# Substitutions in a minibinder designed against a Flavobacterium lumazine-binding protein

Target sequence: MRKLFAMLAIMSITLFVSCGKESGPEGVAKSFIESTTKGDFDEAKKYCDETTGQMIGMAGGMMTPEQKAEAKKKDVKVEIISSDVKEDKAVVKYKVIAEGEDSAEKTMDLKKVDGDWKVTMNKEGKK

Starting binder, 64 residues: SSDDDDTILYIIIQIVIRLLQDNNIDDETKKKILDELEEIAKKIGGERAKKVIKFIKFVKKAIS

Modelled complex:
């Protein structure tokens, strides 16, 4: 009885902690935007499909060390406004709050790849 | 002039990334902007500009 209650309490605490950095479409979108804005393109590739990762990798490969260092210094905040999830596709609405960025609402497209949400910026699967 | 070229090429890269992330701009408008950025990179020339042109061409294909 005590062990069962302790396990339920631990599971509840774990769920609350997990809400801060989710593997759902909102959490994945947030991680991708933060990584790309800070110039951490190796990290960003974890959160997107292969074609998007190739584009981001090309962008990262063209930045100088000084440009990457400046990007890393940015104080970036990503506000998730909402998401619309339909089966294996999602659209996340968000804002980026950083110096030199507008605060307009933006959207990010995601699709599920092998059970994992991935950012997609290409049209290959959009029919 | 070399430092100016690197700055312009960096600005081009940032504009392309912003175009990719902006679903409020239609694909035909994105393509026209990408065509103009490609022409600017061609006029700059050099190894880094060649990489930027390759990146722009890849992006145009991905959004088509």
């Amino acid at each position: 009885m005590r062990k069962l209650f302790a396990m339920l309490a631990i599971m509840s605490i774990t769920l609350f902690v997990s809400c801060g950095k989710e593997s759902g479409p909102e959490g994945v979108a947030k991680s991708f935007i933060e990584s790309t804005t800070k110039g951490d393109f190796d990290e960003a590739k974890k959160y997107c499909d292969e074609t998007t990762g190739q584009m981001i990798g090309m962008a990262g490969g063209m930045m100088t060390p000084e440009q990457k260092a400046e990007a890393k210094k940015k104080d970036v905040k990503v506000e998730i406004i909402s998401s619309d999830v339909k089966e294996d596709k999602a659209v996340v609405k968000y804002k980026v709050i950083a110096e030199g960025e507008d605060s307009a609402e933006k959207t990010m497209d995601l699709k599920k790849v092998d059970g994992d949400w991935k950012v997609t910026m290409n049209k290959e699967g959009k029919k | 002039s070399s430092d100016d070229d690197d700055t312009i090429l960096y600005i081009i890269i940032q504009i392309v990334i912003r175009l990719l992330q902006d679903n409020n701009i239609d694909d035909e408008t994105k393509k026209k902007i990408l065509d103009e950025l490609e022409e600017i990179a061609k006029k700059i020339g050099g190894e880094r500009a060649k990489k930027v042109i390759k990146f722009i061409k890849f992006v145009k294909k991905a959004i088509s």

The site centred on a methionine-rich helical surface of the target, including M55, M58, A59 and M62, which binder helices 1 and 3 covered with largely hydrophobic side chains. The loop after binder helix 1 reached target strand residues T107 and D109.

All structures and binding outcomes described here were computed, and none came from an assay. Each variant was built on and compared with the baseline, the best design up to that point.

## I13K and K51P

Binder I13 in helix 1 packed against target A59 and M62, and binder K51 in helix 3 against M62. The predicted verdict was an impaired binder. No reliable complex emerged. A charge on a hydrophobic surface and a proline within a helix were both plausible causes.

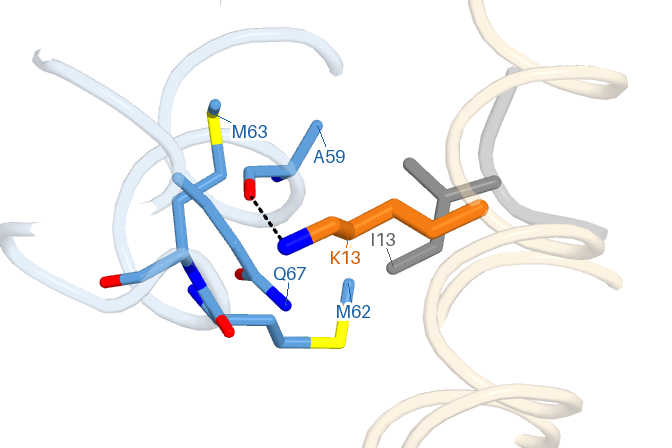
I13K near target A59, M62, M63 and Q67, with the old side chain gray, the new one orange and target residues blue. In every panel, a dashed line is a polar contact in that particular model; the discussion ignores those that don't recur across predictions.

## D27N and F58L

Binder D27 in helix 2 formed a salt bridge with target K123, while binder F58 rested on target T51, Q54, M55 and M58. Once both were replaced, the modelled interaction persisted at about the same strength. N27 had no stable partner and L58 retained only the methionines, suggesting that neither the bridge nor the full aromatic ring was essential.

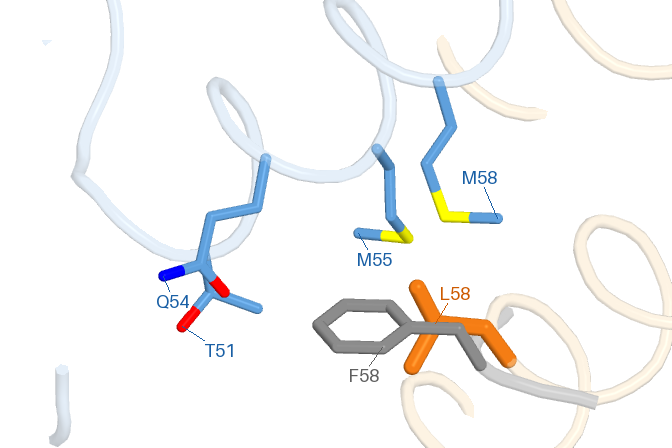
F58L near target T51, Q54, M55 and M58.

## D6H and F55W

Binder D6 grazed target Q67, and binder F55 lay against target M55, M58, A59 and M62. The predicted outlook for this pair was neutral. H6 gained contacts with target T64 and Q67. W55 preserved the packing and hydrogen bonded to the target M55 backbone, but binder L20 lost target M121, so gains and losses may have offset each other.

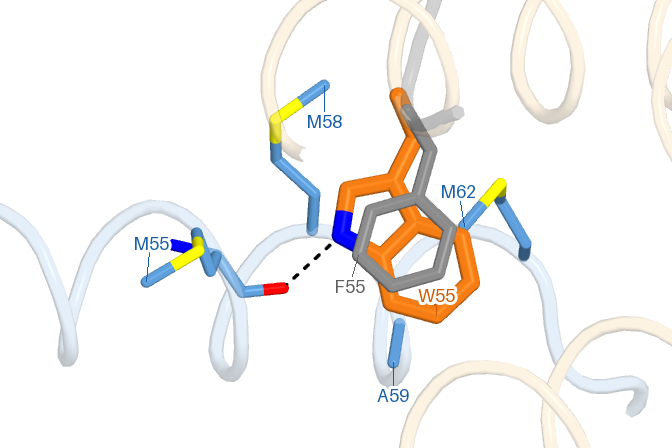
F55W near target M55, M58, A59 and M62.

## V59I and A62V

Binder V59 and A62 both touched target M55, and A62 also made a backbone hydrogen bond with target K123. Predicted binding moved in neither direction. Both larger side chains still met M55, while the K123 bond disappeared. The extra bulk seemed to fit without reaching new surface.

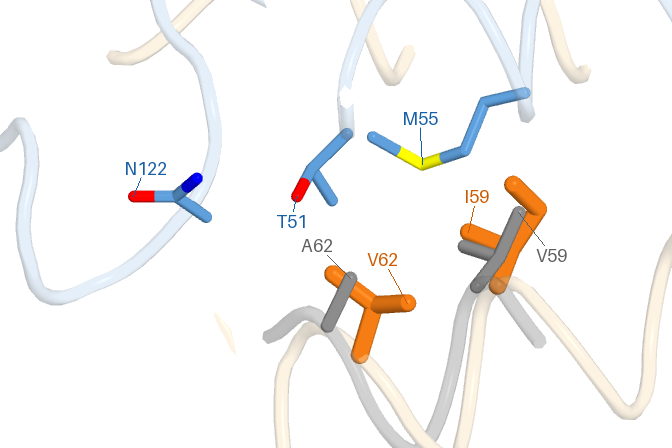
A62V and V59I near target T51, M55 and N122.

## F58L and V59I

Binder F58 covered target T51, Q54, M55 and M58, with binder V59 also on M55. Upon substitution, the complex was predicted to form about as readily. L58 kept only target M58, and I59 scarcely reached M55. New contacts from binder D22 to target K106 and T107 may have compensated.

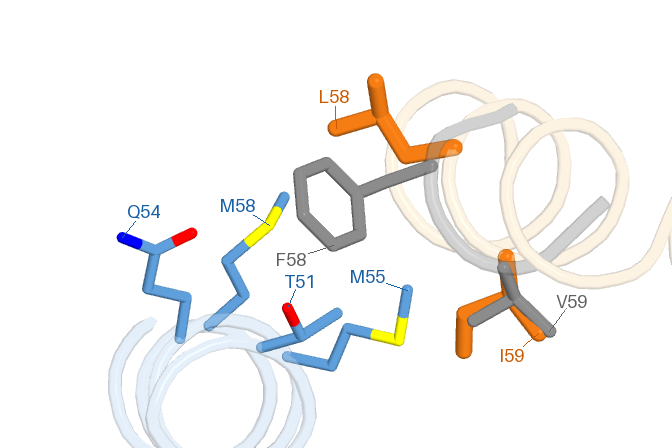
F58L and V59I near target T51, Q54, M55 and M58.

## Y10T and V52M

Binder Y10 leaned on target M63 and Q67, and binder V52 on target M62. This variant paralleled the baseline in predicted binding. T10 hydrogen bonded to Q67 and M52 stayed on M62, although binder I13 and I17 lost target A59. Position 10 apparently did not require a ring.

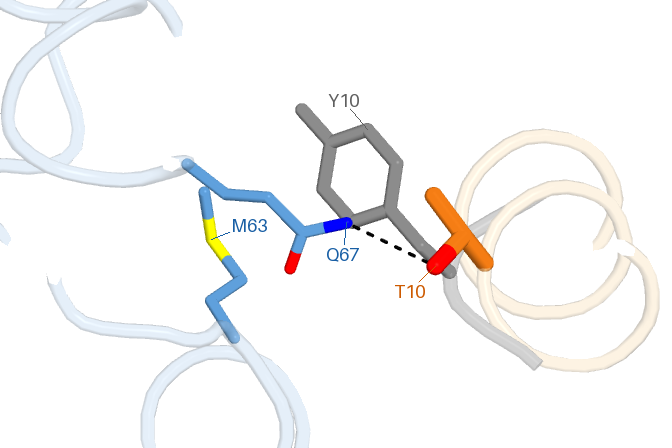
Y10T near target M63 and Q67.

## D27Y and F58H

These substitutions replaced the binder's salt bridge to target K123 and its phenyl ring over target T51, Q54, M55 and M58. The computed verdict was an equivalent binder. Y27 made no lasting contact and H58 touched only target M58. New hydrogen bonds, from binder Q21 to target T37 and binder D22 to target T107, may have balanced the losses.

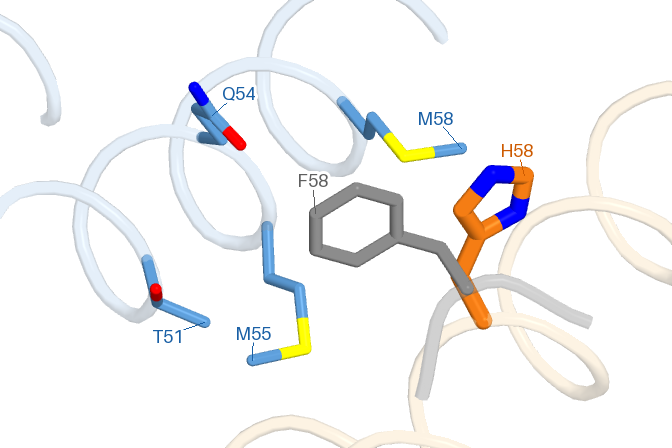
F58H near target T51, Q54, M55 and M58.

## I13A and F58N

Binder I13 contacted target A59 and M62, while binder F58 spanned target T51, Q54, M55 and M58. With both substitutions in place, the predicted interaction weakened. The binder could not be placed with confidence. Since position 58 had accepted leucine and histidine, the shortened residue 13 was the stronger suspect, though asparagine may have contributed.

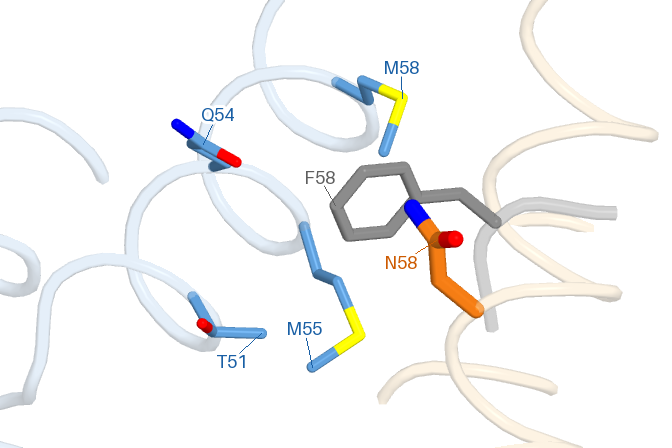
F58N near target T51, Q54, M55 and M58.

## Y10L and R48Y

Binder Y10 packed against target M63 and Q67, and binder R48 hydrogen bonded to Q67 and the target M62 backbone. The binding outlook was again computed to be neutral. L10 kept Q67, and Y48 settled against M62. Packing seemed an adequate replacement for the arginine's hydrogen bonds.

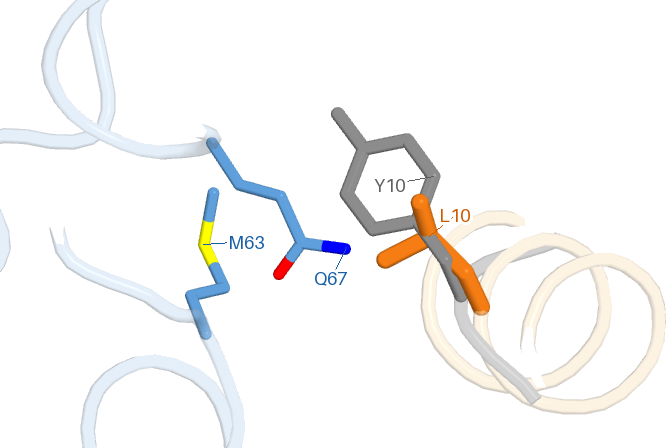
Y10L near target M63 and Q67.

## I13Q and A62I

Binder I13 sat on target A59 and M62, while binder A62 touched target M55 and bonded to the K123 backbone. The direction of predicted binding was downward, and no dependable pose was obtained. Every replacement of I13 had now accompanied a decline, consistent with a need for hydrophobic bulk there. None was tested alone, however, and I62 might also have crowded the target.

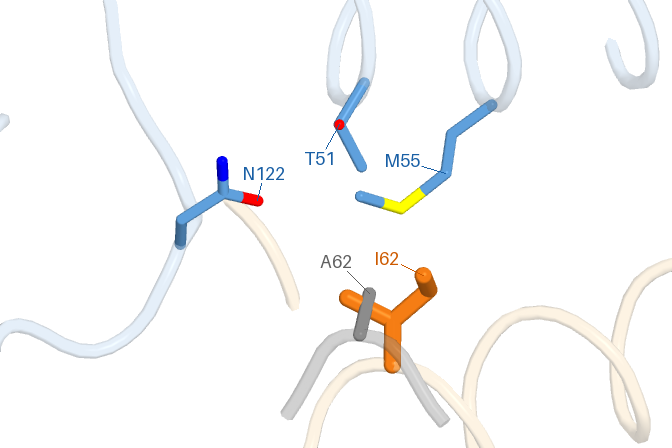
A62I near target T51, M55 and N122.

## Q21E and N23S

Binder Q21, at the end of helix 1, packed against target M121, and loop residue N23 hydrogen bonded to target T107 and D109. Upon these substitutions, the complex was predicted to form far more readily, and the variant became the baseline.

E21 packed against target F32 and M108, hydrogen bonded to T36 and made a backbone hydrogen bond with Y94. S23 retained both partners and added bonds to the T107 backbone, while binder D22 and N24 engaged target K106 and T107, respectively. The smaller serine may have let the loop settle along the target strand as glutamate anchored the helix end, but their contributions were not separated.

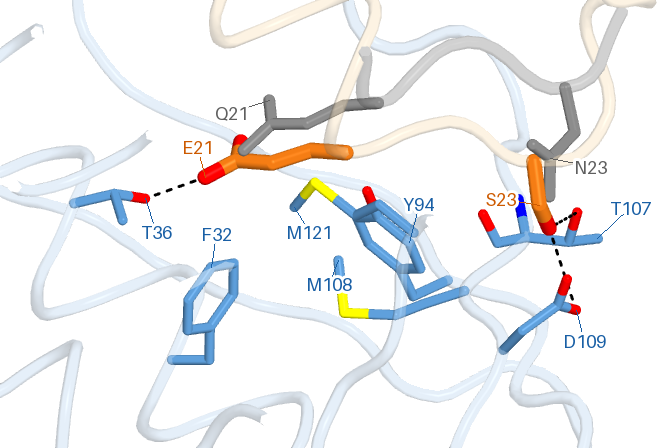
Q21E and N23S near target F32, T36, Y94, T107, M108, D109 and M121.

## E21M and R48L

Binder E21 engaged target F32, T36, Y94 and M108, and binder R48 hydrogen bonded to target M62 and Q67. The variant underperformed the baseline in predicted binding. M21 packed against target F32, T52, V119 and M121 but lost the hydrogen bonds, and L48 lay on M62. Because R48 had been replaceable earlier, the lost polar contacts at position 21 were the likelier cause.

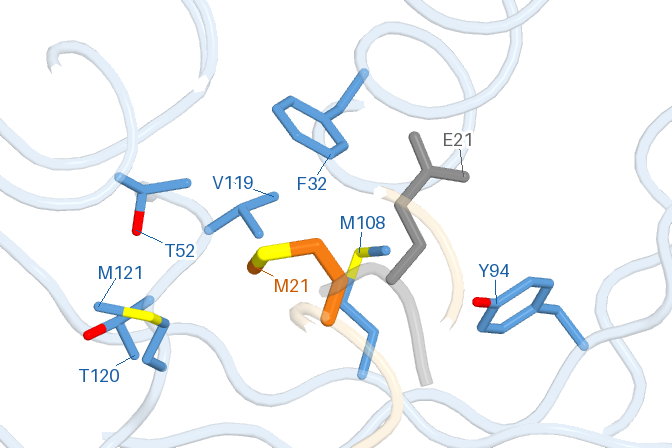
E21M near target F32, T52, Y94, M108, V119, T120 and M121.

## E21D and A62P

Binder E21 reached target F32, T36, Y94 and M108, while binder A62 touched target M55. The predicted verdict was a severely impaired binder, with no credible bound arrangement. Aspartate may have been too short for the glutamate's partners, and proline may have distorted the end of helix 3.

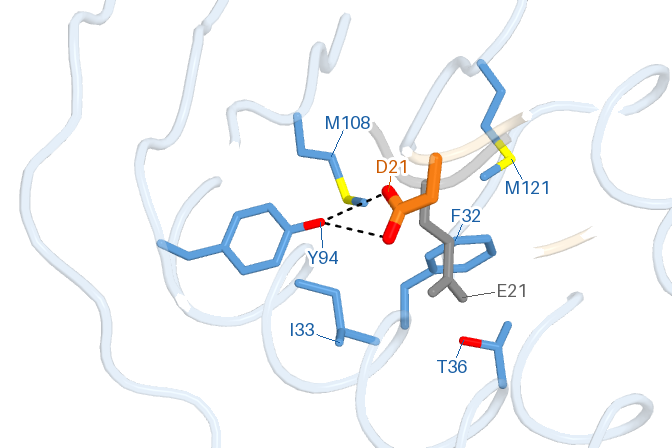
E21D near target F32, I33, T36, Y94, M108 and M121.

## D6L and I17H

Binder D6 only brushed target Q67, whereas binder I17 packed against target F41 and A59. Once these substitutions were introduced, the modelled interaction weakened sharply. No trustworthy pose remained. Position 6 had tolerated histidine, so the more probable cause was a polar ring at the hydrophobic contact held by I17.

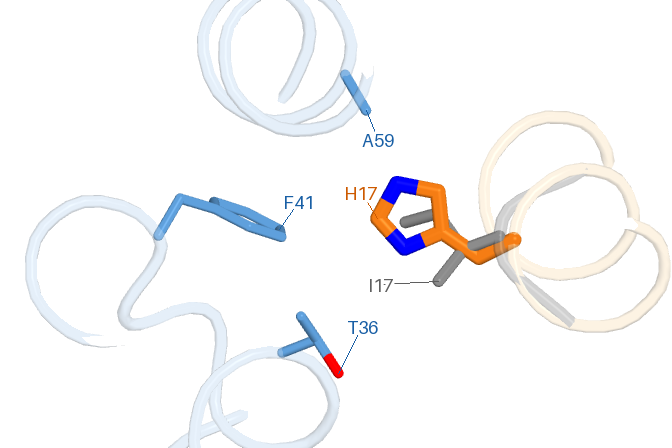
I17H near target T36, F41 and A59.

## F55W and A62V

Binder F55 covered target M55, M58, A59 and M62, and binder A62 touched M55. The predicted outlook was positive, and both substitutions entered the baseline.

W55 hydrogen bonded to the target M55 backbone and packed against M58, A59 and M62. V62 reached target T51 and N122 as well as M55, although binder I13 and I17 lost A59. The indole NH and broader valine packing plausibly explained the gain. Each substitution had appeared in a neutral pair earlier, so the benefit may have depended on their combination or on the remodelled loop.

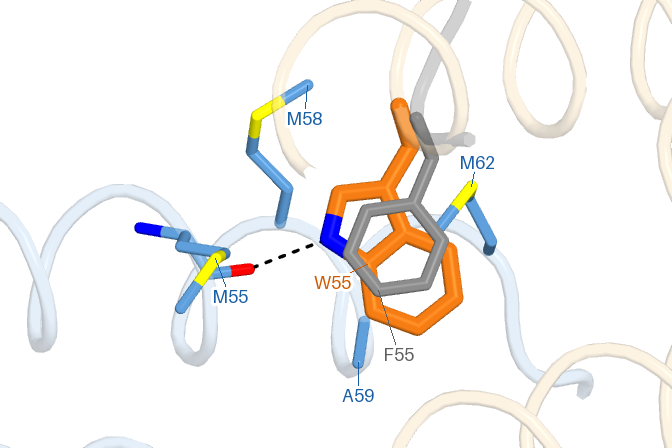
F55W near target M55, M58, A59 and M62.

## E21D and K51L

Binder E21 contacted target F32, T36, Y94 and M108, and binder K51 lay against target M62. Predicted binding turned steeply downward. L51 preserved the M62 contact, but D21 only skimmed its surroundings, and binder S23 lost its backbone pairing with target T107. As aspartate kept the charge, the glutamate's reach appeared to matter.

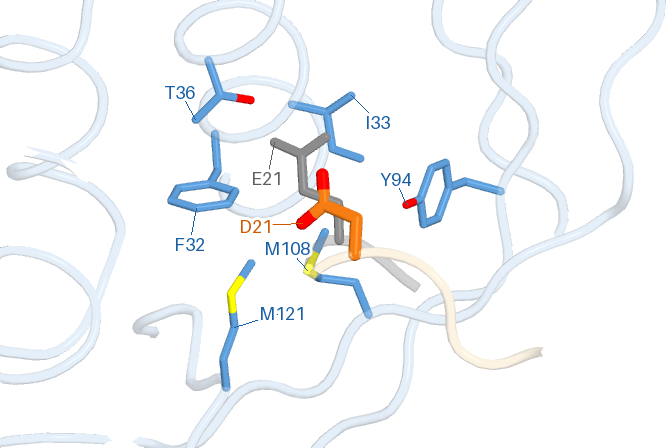
E21D near target F32, I33, T36, Y94, M108 and M121.

## D22N and L37K

Binder D22 in the loop packed against target K106, while binder L37 in helix 2 had no persistent target contact. Upon substitution, the complex was predicted to form more readily, and both changes were carried forward. N22 kept K106 and added a hydrogen bond to the target T107 backbone, possibly because its amide could act as a donor. K37 remained off the interface, so the contacts did not explain any part it played.

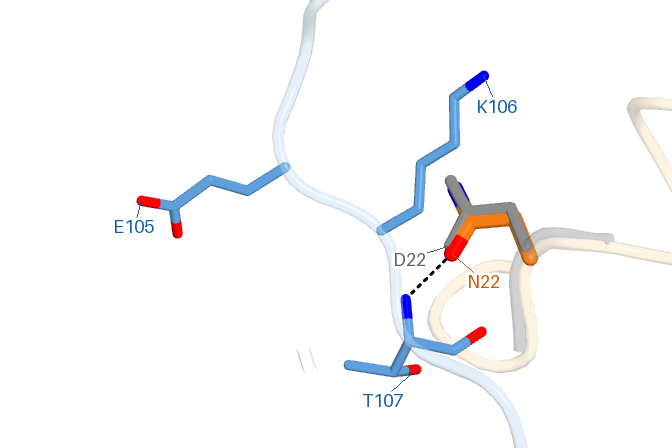
D22N near target E105, K106 and T107.

## N24S and K51R

Binder N24 packed against target T107 and made a backbone hydrogen bond with it, while binder K51 rested on target M62. The variant's predicted binding matched that of the baseline, which was retained. S24 exchanged the packing for another hydrogen bond to T107, and R51 stayed on M62. Both replacements apparently did much the same job as the originals.

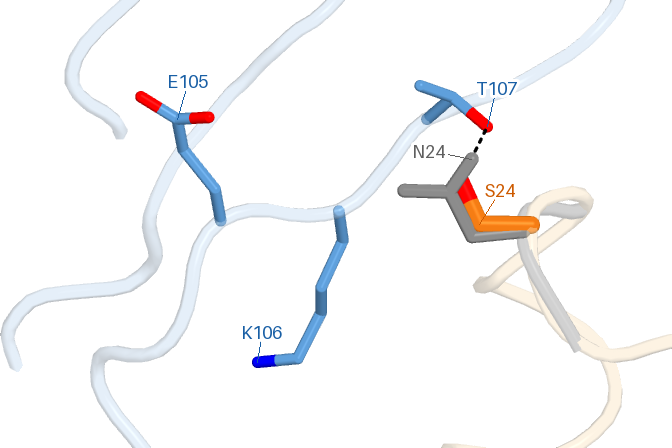
N24S near target E105, K106 and T107.

## The best design and the target's preferences

The best design carried Q21E, D22N, N23S, L37K, F55W and A62V. It had a confidently modelled interface and far better predicted binding than the starting design.

Final sequence: SSDDDDTILYIIIQIVIRLLENSNIDDETKKKILDEKEEIAKKIGGERAKKVIKWIKFVKKVIS

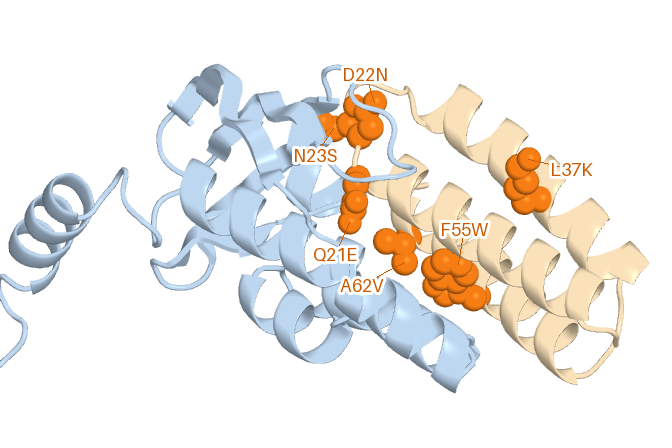
The whole final complex, with the target pale blue, the binder pale orange and side chains that differ from the start as orange spheres.

The predictions favored a polar anchor beside a hydrophobic face. The anchor comprised binder E21, long enough to meet target F32 and M108 while hydrogen bonding to T36, and the small polar loop residues N22, S23 and N24 along target K106, T107 and D109. On the hydrophobic face, the favored binder residues were isoleucine at 13 and 17, against target M62 and F41, tryptophan at 55 over the methionine-rich helix, and valine at 62 beside target T51, M55 and N122. Binder positions 10, 27, 48, 52 and 59 were more permissive, and position 58 accepted leucine or histidine.

Because substitutions came in pairs, individual attributions remained inferences. Within that limit, the predictions argued against aspartate or methionine at binder position 21, small or polar residues at 13, histidine at 17, and proline in helix 3.